# Shaping a nanobody against a ParE-like toxin

Our starting design is a nanobody of 121 residues, and its target is a ParE-like toxin domain from a bacterial type II toxin-antitoxin system.

Target sequence: MWEVRGTARVAKNLKKLQRNIREVVNKGFAVLGQSPFKGKTLKGYSGLRSLAITAPGGEYRIVYTLKPEDKVVLVILVGPREGFYEQLKLLLE

Starting nanobody: QVQLVESGGRLVQTGGSLRLSCAASGDTSGIFTMGWFRQAPGKEREFVAAIQWYLDSTYYADSVAGRFTISRDNAKNTVALQMNSLKPEDTAIYYCAASQSLRLSSSYAYWGQGTQVTVSS

Folding the sequences together gives this model.
Amino acid sequence: MWEVRGTARVAKNLKKLQRNIREVVNKGFAVLGQSPFKGKTLKGYSGLRSLAITAPGGEYRIVYTLKPEDKVVLVILVGPREGFYEQLKLLLE
Amino acid sequence: QVQLVESGGRLVQTGGSLRLSCAASGDTSGIFTMGWFRQAPGKEREFVAAIQWYLDSTYYADSVAGRFTISRDNAKNTVALQMNSLKPEDTAIYYCAASQSLRLSSSYAYWGQGTQVTVSS
């Protein structure tokens, strides 16, 4: 099992989520702990992966990187698929 | 640095109730899970309860399920453990712990100094 950690940005992301979305996102974190490579690699963002999460009212993405030496998944962004790349660009640029 | 300070431990009678509190201070921005552990004399420290801070998911050890309730107060950066129907075997030092993990896990980086709970016959 890999440990799944978050950043301060993720704390802000999670605070905004509706309760039913939180449950689905939490299951996504469990998937990443068991299967850290399940997310798709992101073109243009070396070392980043995205896990798609189907939730009521739409799809969400969990963006993360891996630290294999420590068996850590580091989550850097959680948000809806709408505007996902705009949010990612703002975070990383 | 995160500092955790427990309070509320005391002597109570069997069947009684007690509420423990844990205040977190310092840079808490990377803390996503908080929990309670306990250690009785001569025994290993054992898990009691945990809460995922922003996700509101909770988990309990079988020995306390249905009797103990973990909760959080975002405004005060505190976690509480409501302990009902206390038994002598609940006697222990209770420790608050905090983790960077988004999952309910056994990996906790920060620990309080503990608060003594004693349950008498």

The structures and outcomes here are all computed, and none has been confirmed by experiment. Numbering runs sequentially along each chain and follows no antibody scheme.

How does the nanobody sit? In CDR1, F32 rests against target G6, V10, A11 and L14. CDR2 faces the target's helices: Y54 touches A11, L14 and K15, L55 touches L14, R22, N26 and F29, Q52 hydrogen-bonds to N26, and D56 forms a salt bridge with R22.

CDR3 runs along a target strand, with Q100 against R5 and S101 against E3. The nanobody's L102 makes a backbone hydrogen bond with target V4 and nestles among V4, R5, G6, F29 and V75, while its neighbour R103 lies across target V4, F29 and A30. This design is our first running best.

## 1. F32D

Is F32D predicted to be favourable or unfavourable for binding? Strongly unfavourable. The phenylalanine in CDR1 covers a largely nonpolar patch at target G6, V10, A11 and L14, and with aspartate there, no reliable pose emerges. A short, charged side chain probably leaves that patch uncovered and gains little in return for shedding its water.

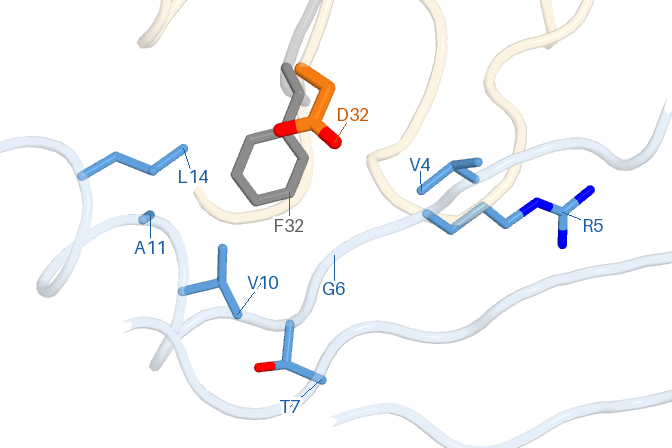
F32D laid onto the earlier design's pose near target G6, V10, A11 and L14, with the old side chain gray, the new one orange and target residues blue. These views use one predicted model apiece and draw its polar contacts as dashes; the discussion ignores those that don't recur across predictions.

## 2. F32L/R103K

How does predicted binding shift, if at all, with F32L/R103K? It falls sharply, and again the complex cannot be placed with confidence. Both changes look conservative, yet leucine lacks the broad ring that covers target V10 and A11, and lysine lacks the flat tip of the arginine lying by target F29 and A30. Made together, they cannot be judged separately.

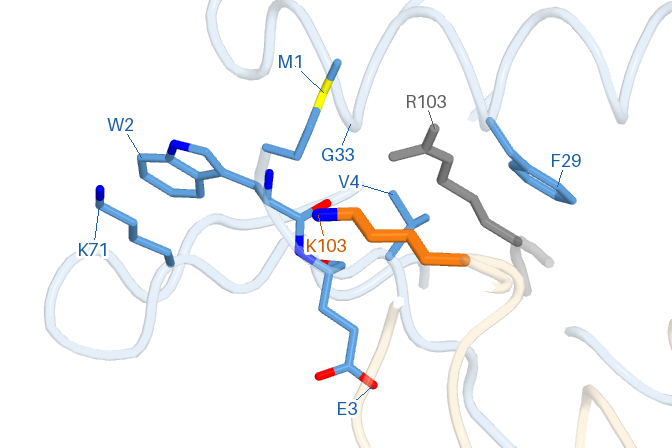
R103K laid onto the earlier design's pose, near target E3, V4 and F29.

## 3. F32D/R103N

Is complex formation expected to be favoured or disfavoured by F32D/R103N? Heavily disfavoured, with no dependable pose. Asparagine puts a short polar group in CDR3 where arginine stretches across target V4, F29 and A30. But F32D has a similarly large effect alone, so this step says little about position 103.

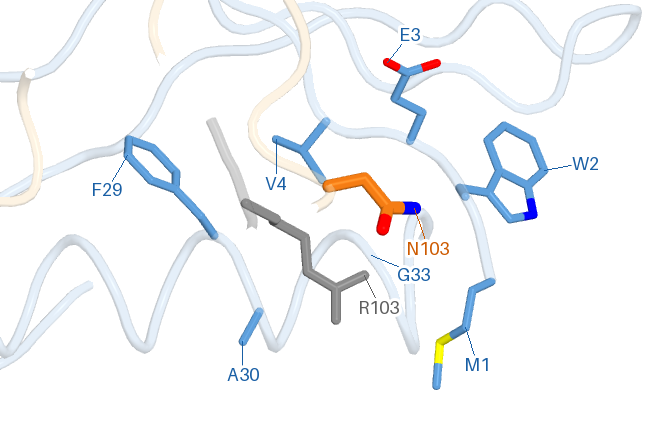
R103N laid onto the earlier design's pose, near target V4, F29 and A30.

## 4. G30S/Q100H

Should we expect G30S/Q100H to be favourable for binding, or unfavourable? Favourable. In CDR1, glycine has no lasting contact, whereas serine touches target T7. In CDR3, histidine keeps glutamine's contact with target R5 and adds a backbone-to-backbone hydrogen bond with target G6. The nanobody's Y54 also gains a backbone hydrogen bond to target R22.

A closer hold on the target's G6–T7 loop may explain the gain, though we cannot credit either change alone. Both go forward into the running best.

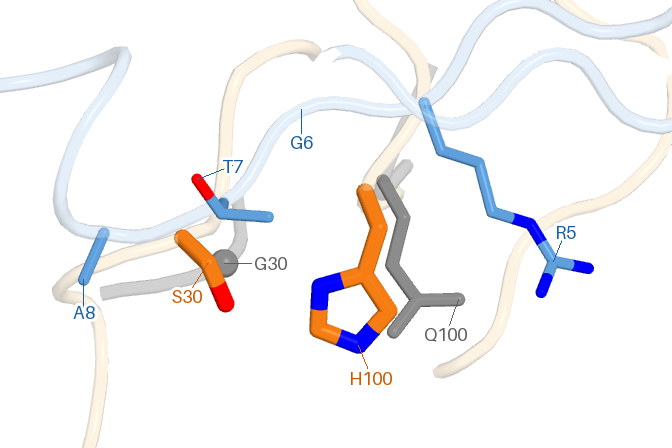
Q100H and G30S beside target R5, G6, T7 and A8.

## 5. Y54W

Which way, if any, does modelled binding move with Y54W? Upward. Tyrosine at this CDR2 position lies against target A11, L14 and K15. Tryptophan keeps L14 and the backbone bond to R22, but otherwise settles against target R22, N26 and F29. Elsewhere in the nanobody, L55 gains target E23 and F32 loses target L14.

The larger ring system plausibly fills the space between target L14 and F29 more completely. W54 joins the running best.

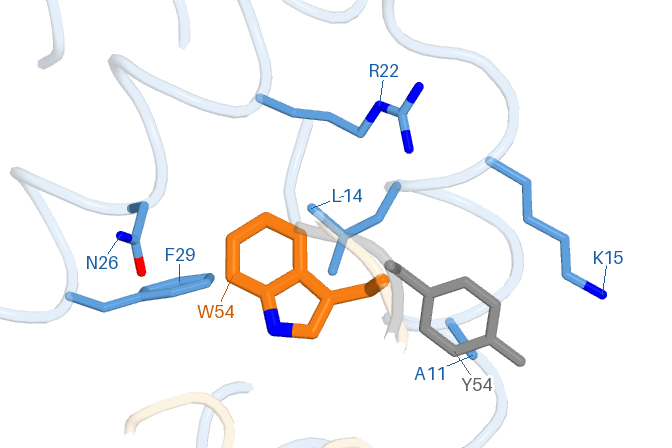
Y54W among target A11, L14, K15, R22, N26 and F29.

## 6. W53L/L102F

Does W53L/L102F favour or disfavour the predicted complex? It disfavours it greatly. Position 53 in CDR2 has no persistent target contact with either residue. At 102, phenylalanine keeps leucine's contacts and adds target V4 and L14, but the neighbouring R103 leaves target V4, F29 and A30 for M1.

More contacts at one position need not mean a better fit. The ring may be crowding CDR3, although W53L could also disturb its own loop.

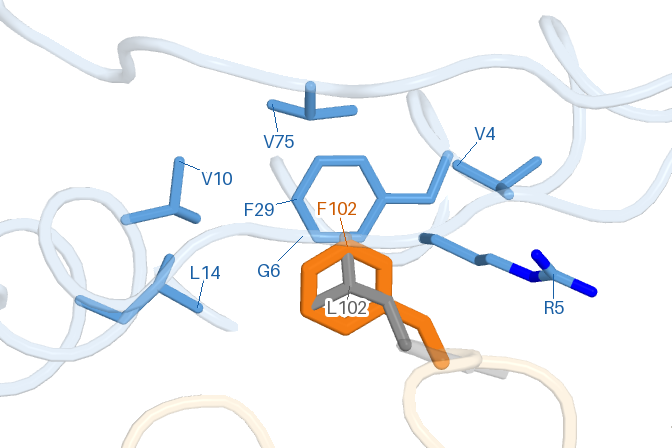
L102F among target V4, R5, G6, L14, F29 and V75.

## 7. L55Y/S101T

Is L55Y/S101T favourable or unfavourable for computed binding? Very unfavourable. Tyrosine in CDR2 meets target R22, E23 and N26 just as leucine does, and threonine in CDR3 meets target E3 just as serine does. The nanobody's R103 loses target V4 but hydrogen-bonds to target N26, and its S105 gains a hydrogen bond to target E3. These contacts do not explain so large a drop.

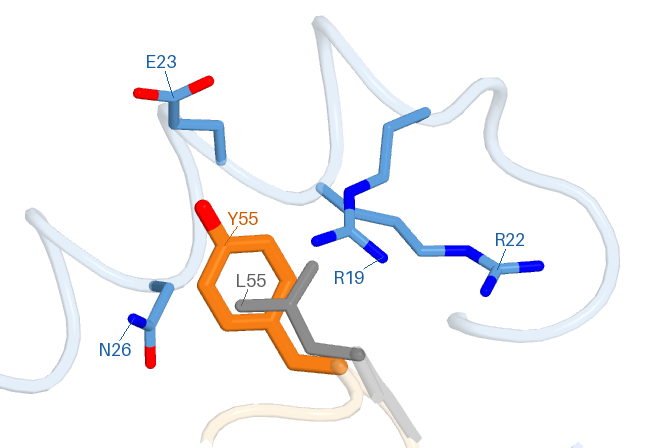
L55Y beside target R19, R22, E23 and N26.

## 8. L102F

What happens to predicted binding with L102F alone? It drops steeply, and this time no trustworthy pose is found. So the phenylalanine is damaging even without W53L. Leucine sits among target R5, G6, F29 and V75 while its backbone bonds to target V4, and a larger, rigid ring probably strains that arrangement.

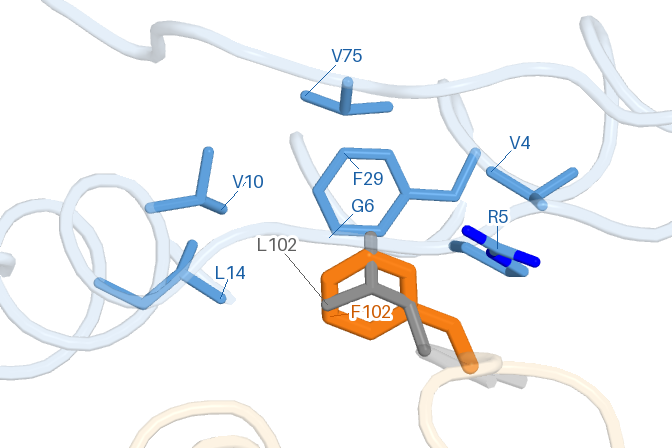
L102F near target V4, R5, G6, F29 and V75.

## 9. W54Y/S107K

Is the modelled complex favoured or disfavoured by W54Y/S107K? Disfavoured. Tyrosine returns to target A11, L14 and K15, keeping the backbone bond to R22 but giving up tryptophan's packing against R22, N26 and F29. The nanobody's F32 regains target L14. In CDR3, lysine only grazes target E3, where serine has no regular contact.

Undoing step 5 is the likeliest cause, though the lysine's own effect is not isolated.

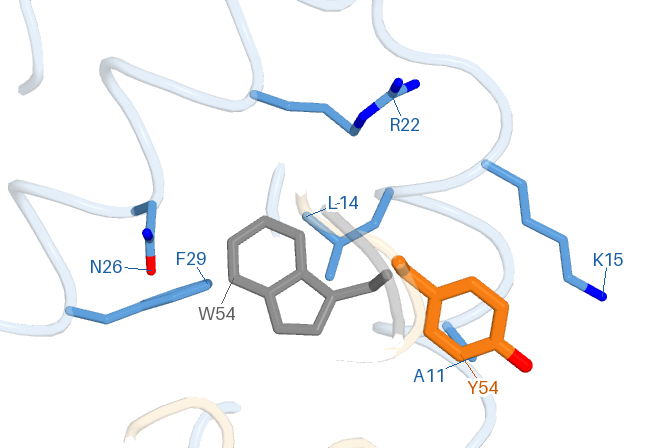
W54Y among target A11, L14, K15, R22, N26 and F29.

## 10. Q52K

Would you expect Q52K to be favourable or unfavourable for binding? Neither; the prediction is about neutral. Glutamine and lysine can both donate a hydrogen bond, and each bonds from CDR2 to target N26. The added charge brings no evident benefit, and the running best keeps Q52.

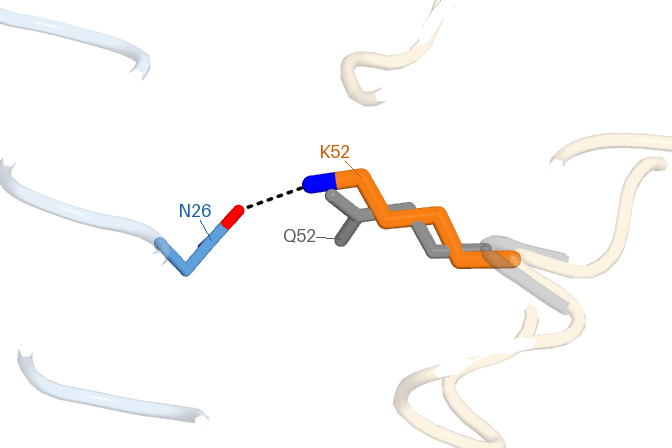
Q52K beside target N26.

## 11. S29A

Does predicted binding shift with S29A? Not appreciably. Serine and alanine both touch target A8 from CDR1, suggesting that this small contact does not need the hydroxyl. The nanobody's R103 picks up a hydrogen bond to target N26 without apparent benefit. S29 stays.

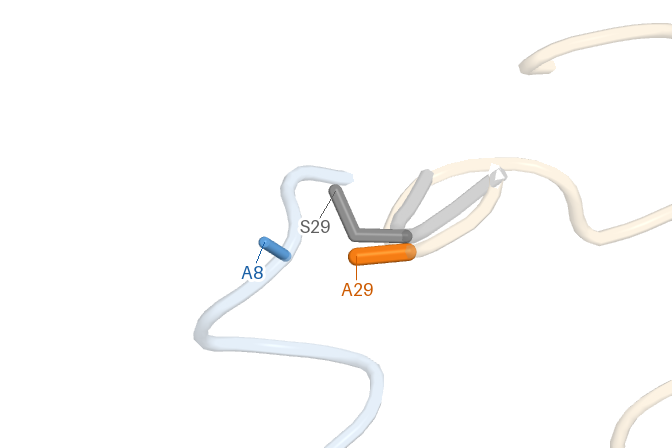
S29A beside target A8.

## 12. S101T

Does S101T alone make the complex more or less favoured in the prediction? Far less favoured. Both residues touch target E3, so the contacts offer no explanation. Threonine adds a methyl group close to the backbone, which might hinder CDR3 as it lies along the target strand. This change could account for the drop in step 7, leaving the effect of L55Y unknown.

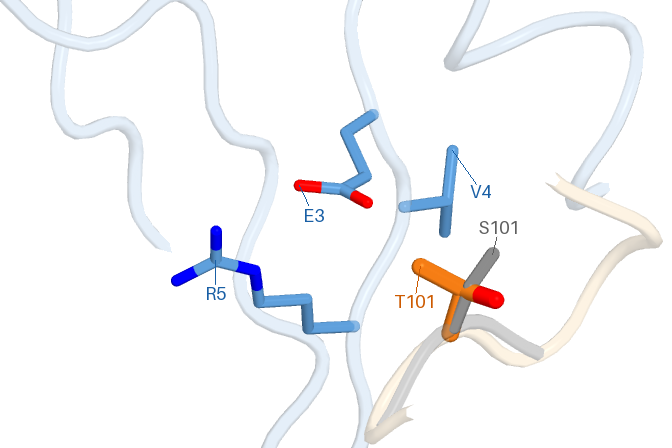
S101T beside target E3, V4 and R5.

## 13. L102W

Is L102W computed to be favourable or unfavourable for binding? Severely unfavourable, with no convincing pose. Tryptophan is bulkier still than phenylalanine, and the two results together suggest that leucine's niche among target R5, G6, F29 and V75 has little room to spare. The residue that helps at 54 does not suit 102.

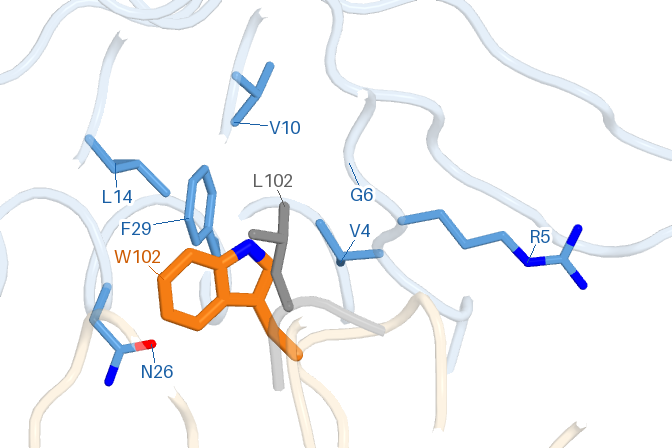
L102W laid onto the earlier design's pose, among target V4, R5, G6, L14 and F29.

## 14. R103G

How does modelled binding respond to R103G? It stays about level. Arginine spans target V4, F29 and A30, while glycine merely brushes V4, and the nanobody's Q52 loses its hydrogen bond to target N26 as well.

Why might a whole side chain be dispensable? Perhaps what arginine gains by packing is offset by the cost of holding a charge near a nonpolar surface. The running best is unchanged.

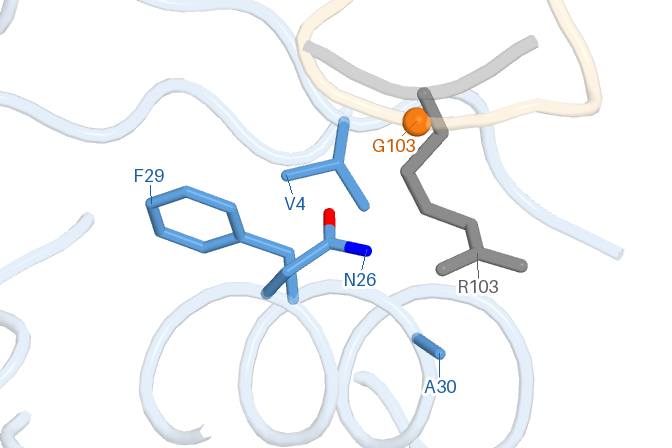
R103G near target V4, N26, F29 and A30.

## 15. Q52K/W54Y

Is complex formation predicted to be favoured or disfavoured by Q52K/W54Y? Disfavoured. Lysine keeps the hydrogen bond to target N26. This time tyrosine stays roughly in tryptophan's place, touching target L14, N26 and F29. It keeps the backbone bond to R22 and even hydrogen-bonds to N26, but no longer packs against R22.

Since Q52K alone is about neutral, the tyrosine is the likely cause. The breadth of the ring seems to matter more here than an extra polar bond.

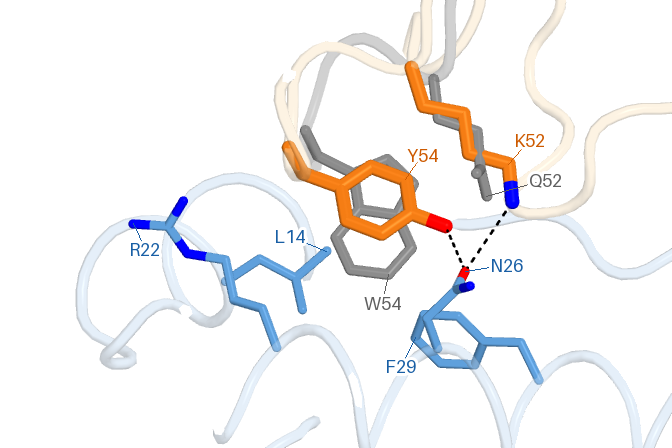
W54Y and Q52K near target L14, R22, N26 and F29.

## 16. S30R

Should S30R prove favourable or unfavourable for predicted binding? Unfavourable. Serine rests against target T7, whereas arginine only skims G6, T7 and A8. The nanobody's H100 loses its backbone bond to target G6, and its W54 slips from target R22 and N26 towards A11. A long, charged side chain at this loop appears to unsettle the wider interface.

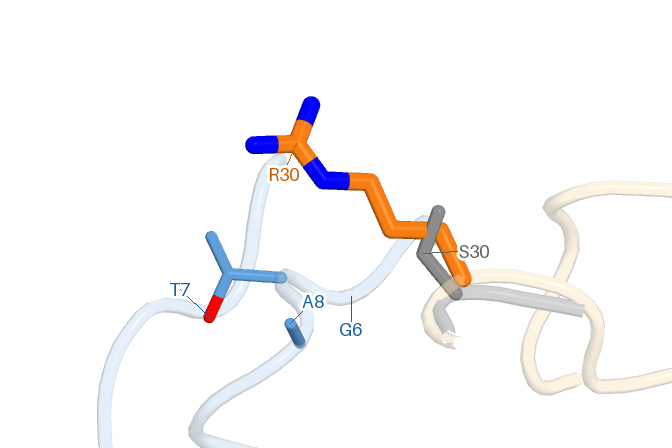
S30R beside target G6, T7 and A8.

## 17. R103M

In which direction, if any, does R103M move computed binding? Upward. Methionine gives up arginine's contact with target V4 but stays against target F29 and A30. This fits the inference from step 14: glycine removes both the charge and the packing, while methionine removes the charge and still covers the nonpolar patch. M103 enters the running best.

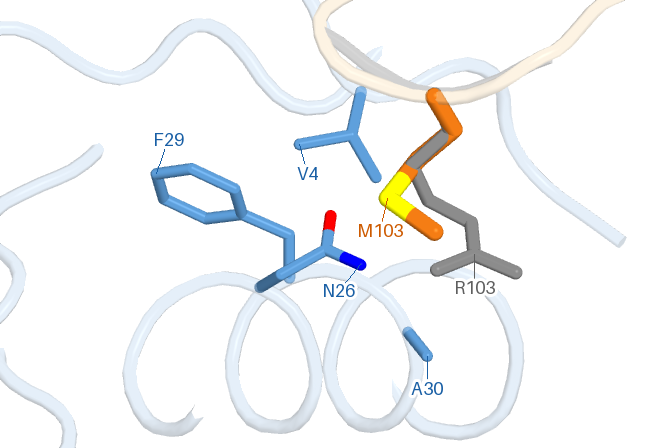
R103M near target V4, N26, F29 and A30.

## 18. Q52K

With M103 in place, does Q52K favour or disfavour the predicted complex? Neither; formation looks essentially unaffected. Lysine again takes over glutamine's hydrogen bond to target N26, with no clear advantage, so Q52 remains.

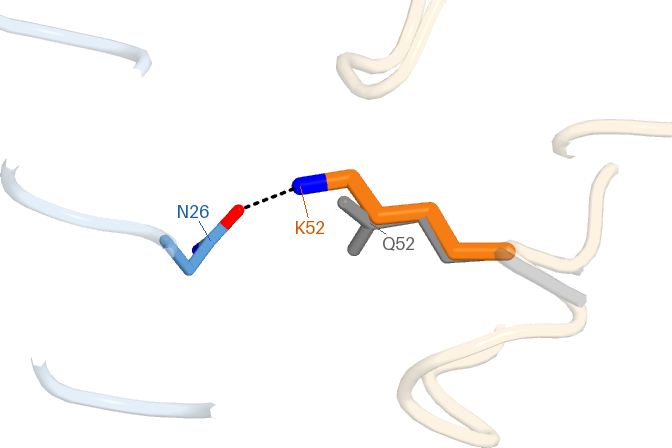
Q52K beside target N26.

## The resulting design

The best design overall carries G30S/Y54W/Q100H/R103M. It is predicted to bind far better than the starting nanobody, and its interface is modelled with confidence.

Final nanobody: QVQLVESGGRLVQTGGSLRLSCAASGDTSSIFTMGWFRQAPGKEREFVAAIQWWLDSTYYADSVAGRFTISRDNAKNTVALQMNSLKPEDTAIYYCAASHSLMLSSSYAYWGQGTQVTVSS

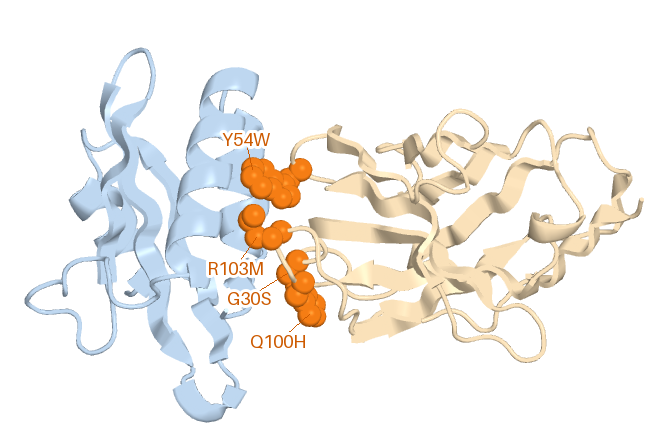
The whole final complex, with the target pale blue, the nanobody pale orange and the side chains that differ from the start as orange spheres.

## What does this target want from a binder?

The predictions favour nonpolar side chains matched in size to each site. They call for F32 over target G6, T7, V10 and A11, and for the broad ring of W54 against target L14, R22, N26 and F29, with L55 alongside on target R22, E23 and N26. In CDR3 they favour a compact L102 against target F29 and V75, and an uncharged M103 over target F29 and A30.

Along the target's strand and the loop that follows, they favour backbone hydrogen bonds from the nanobody's H100 and L102, a small serine at 101, and serine at 30, although S30 and H100 show their benefit only as a pair. There is more freedom at 29, which accepts serine or alanine, and at 52, which accepts glutamine or lysine.

The predictions argue most strongly against aspartate at 32, threonine at 101 and aromatic rings at 102. They also discourage arginine at 30 and a return to tyrosine at 54.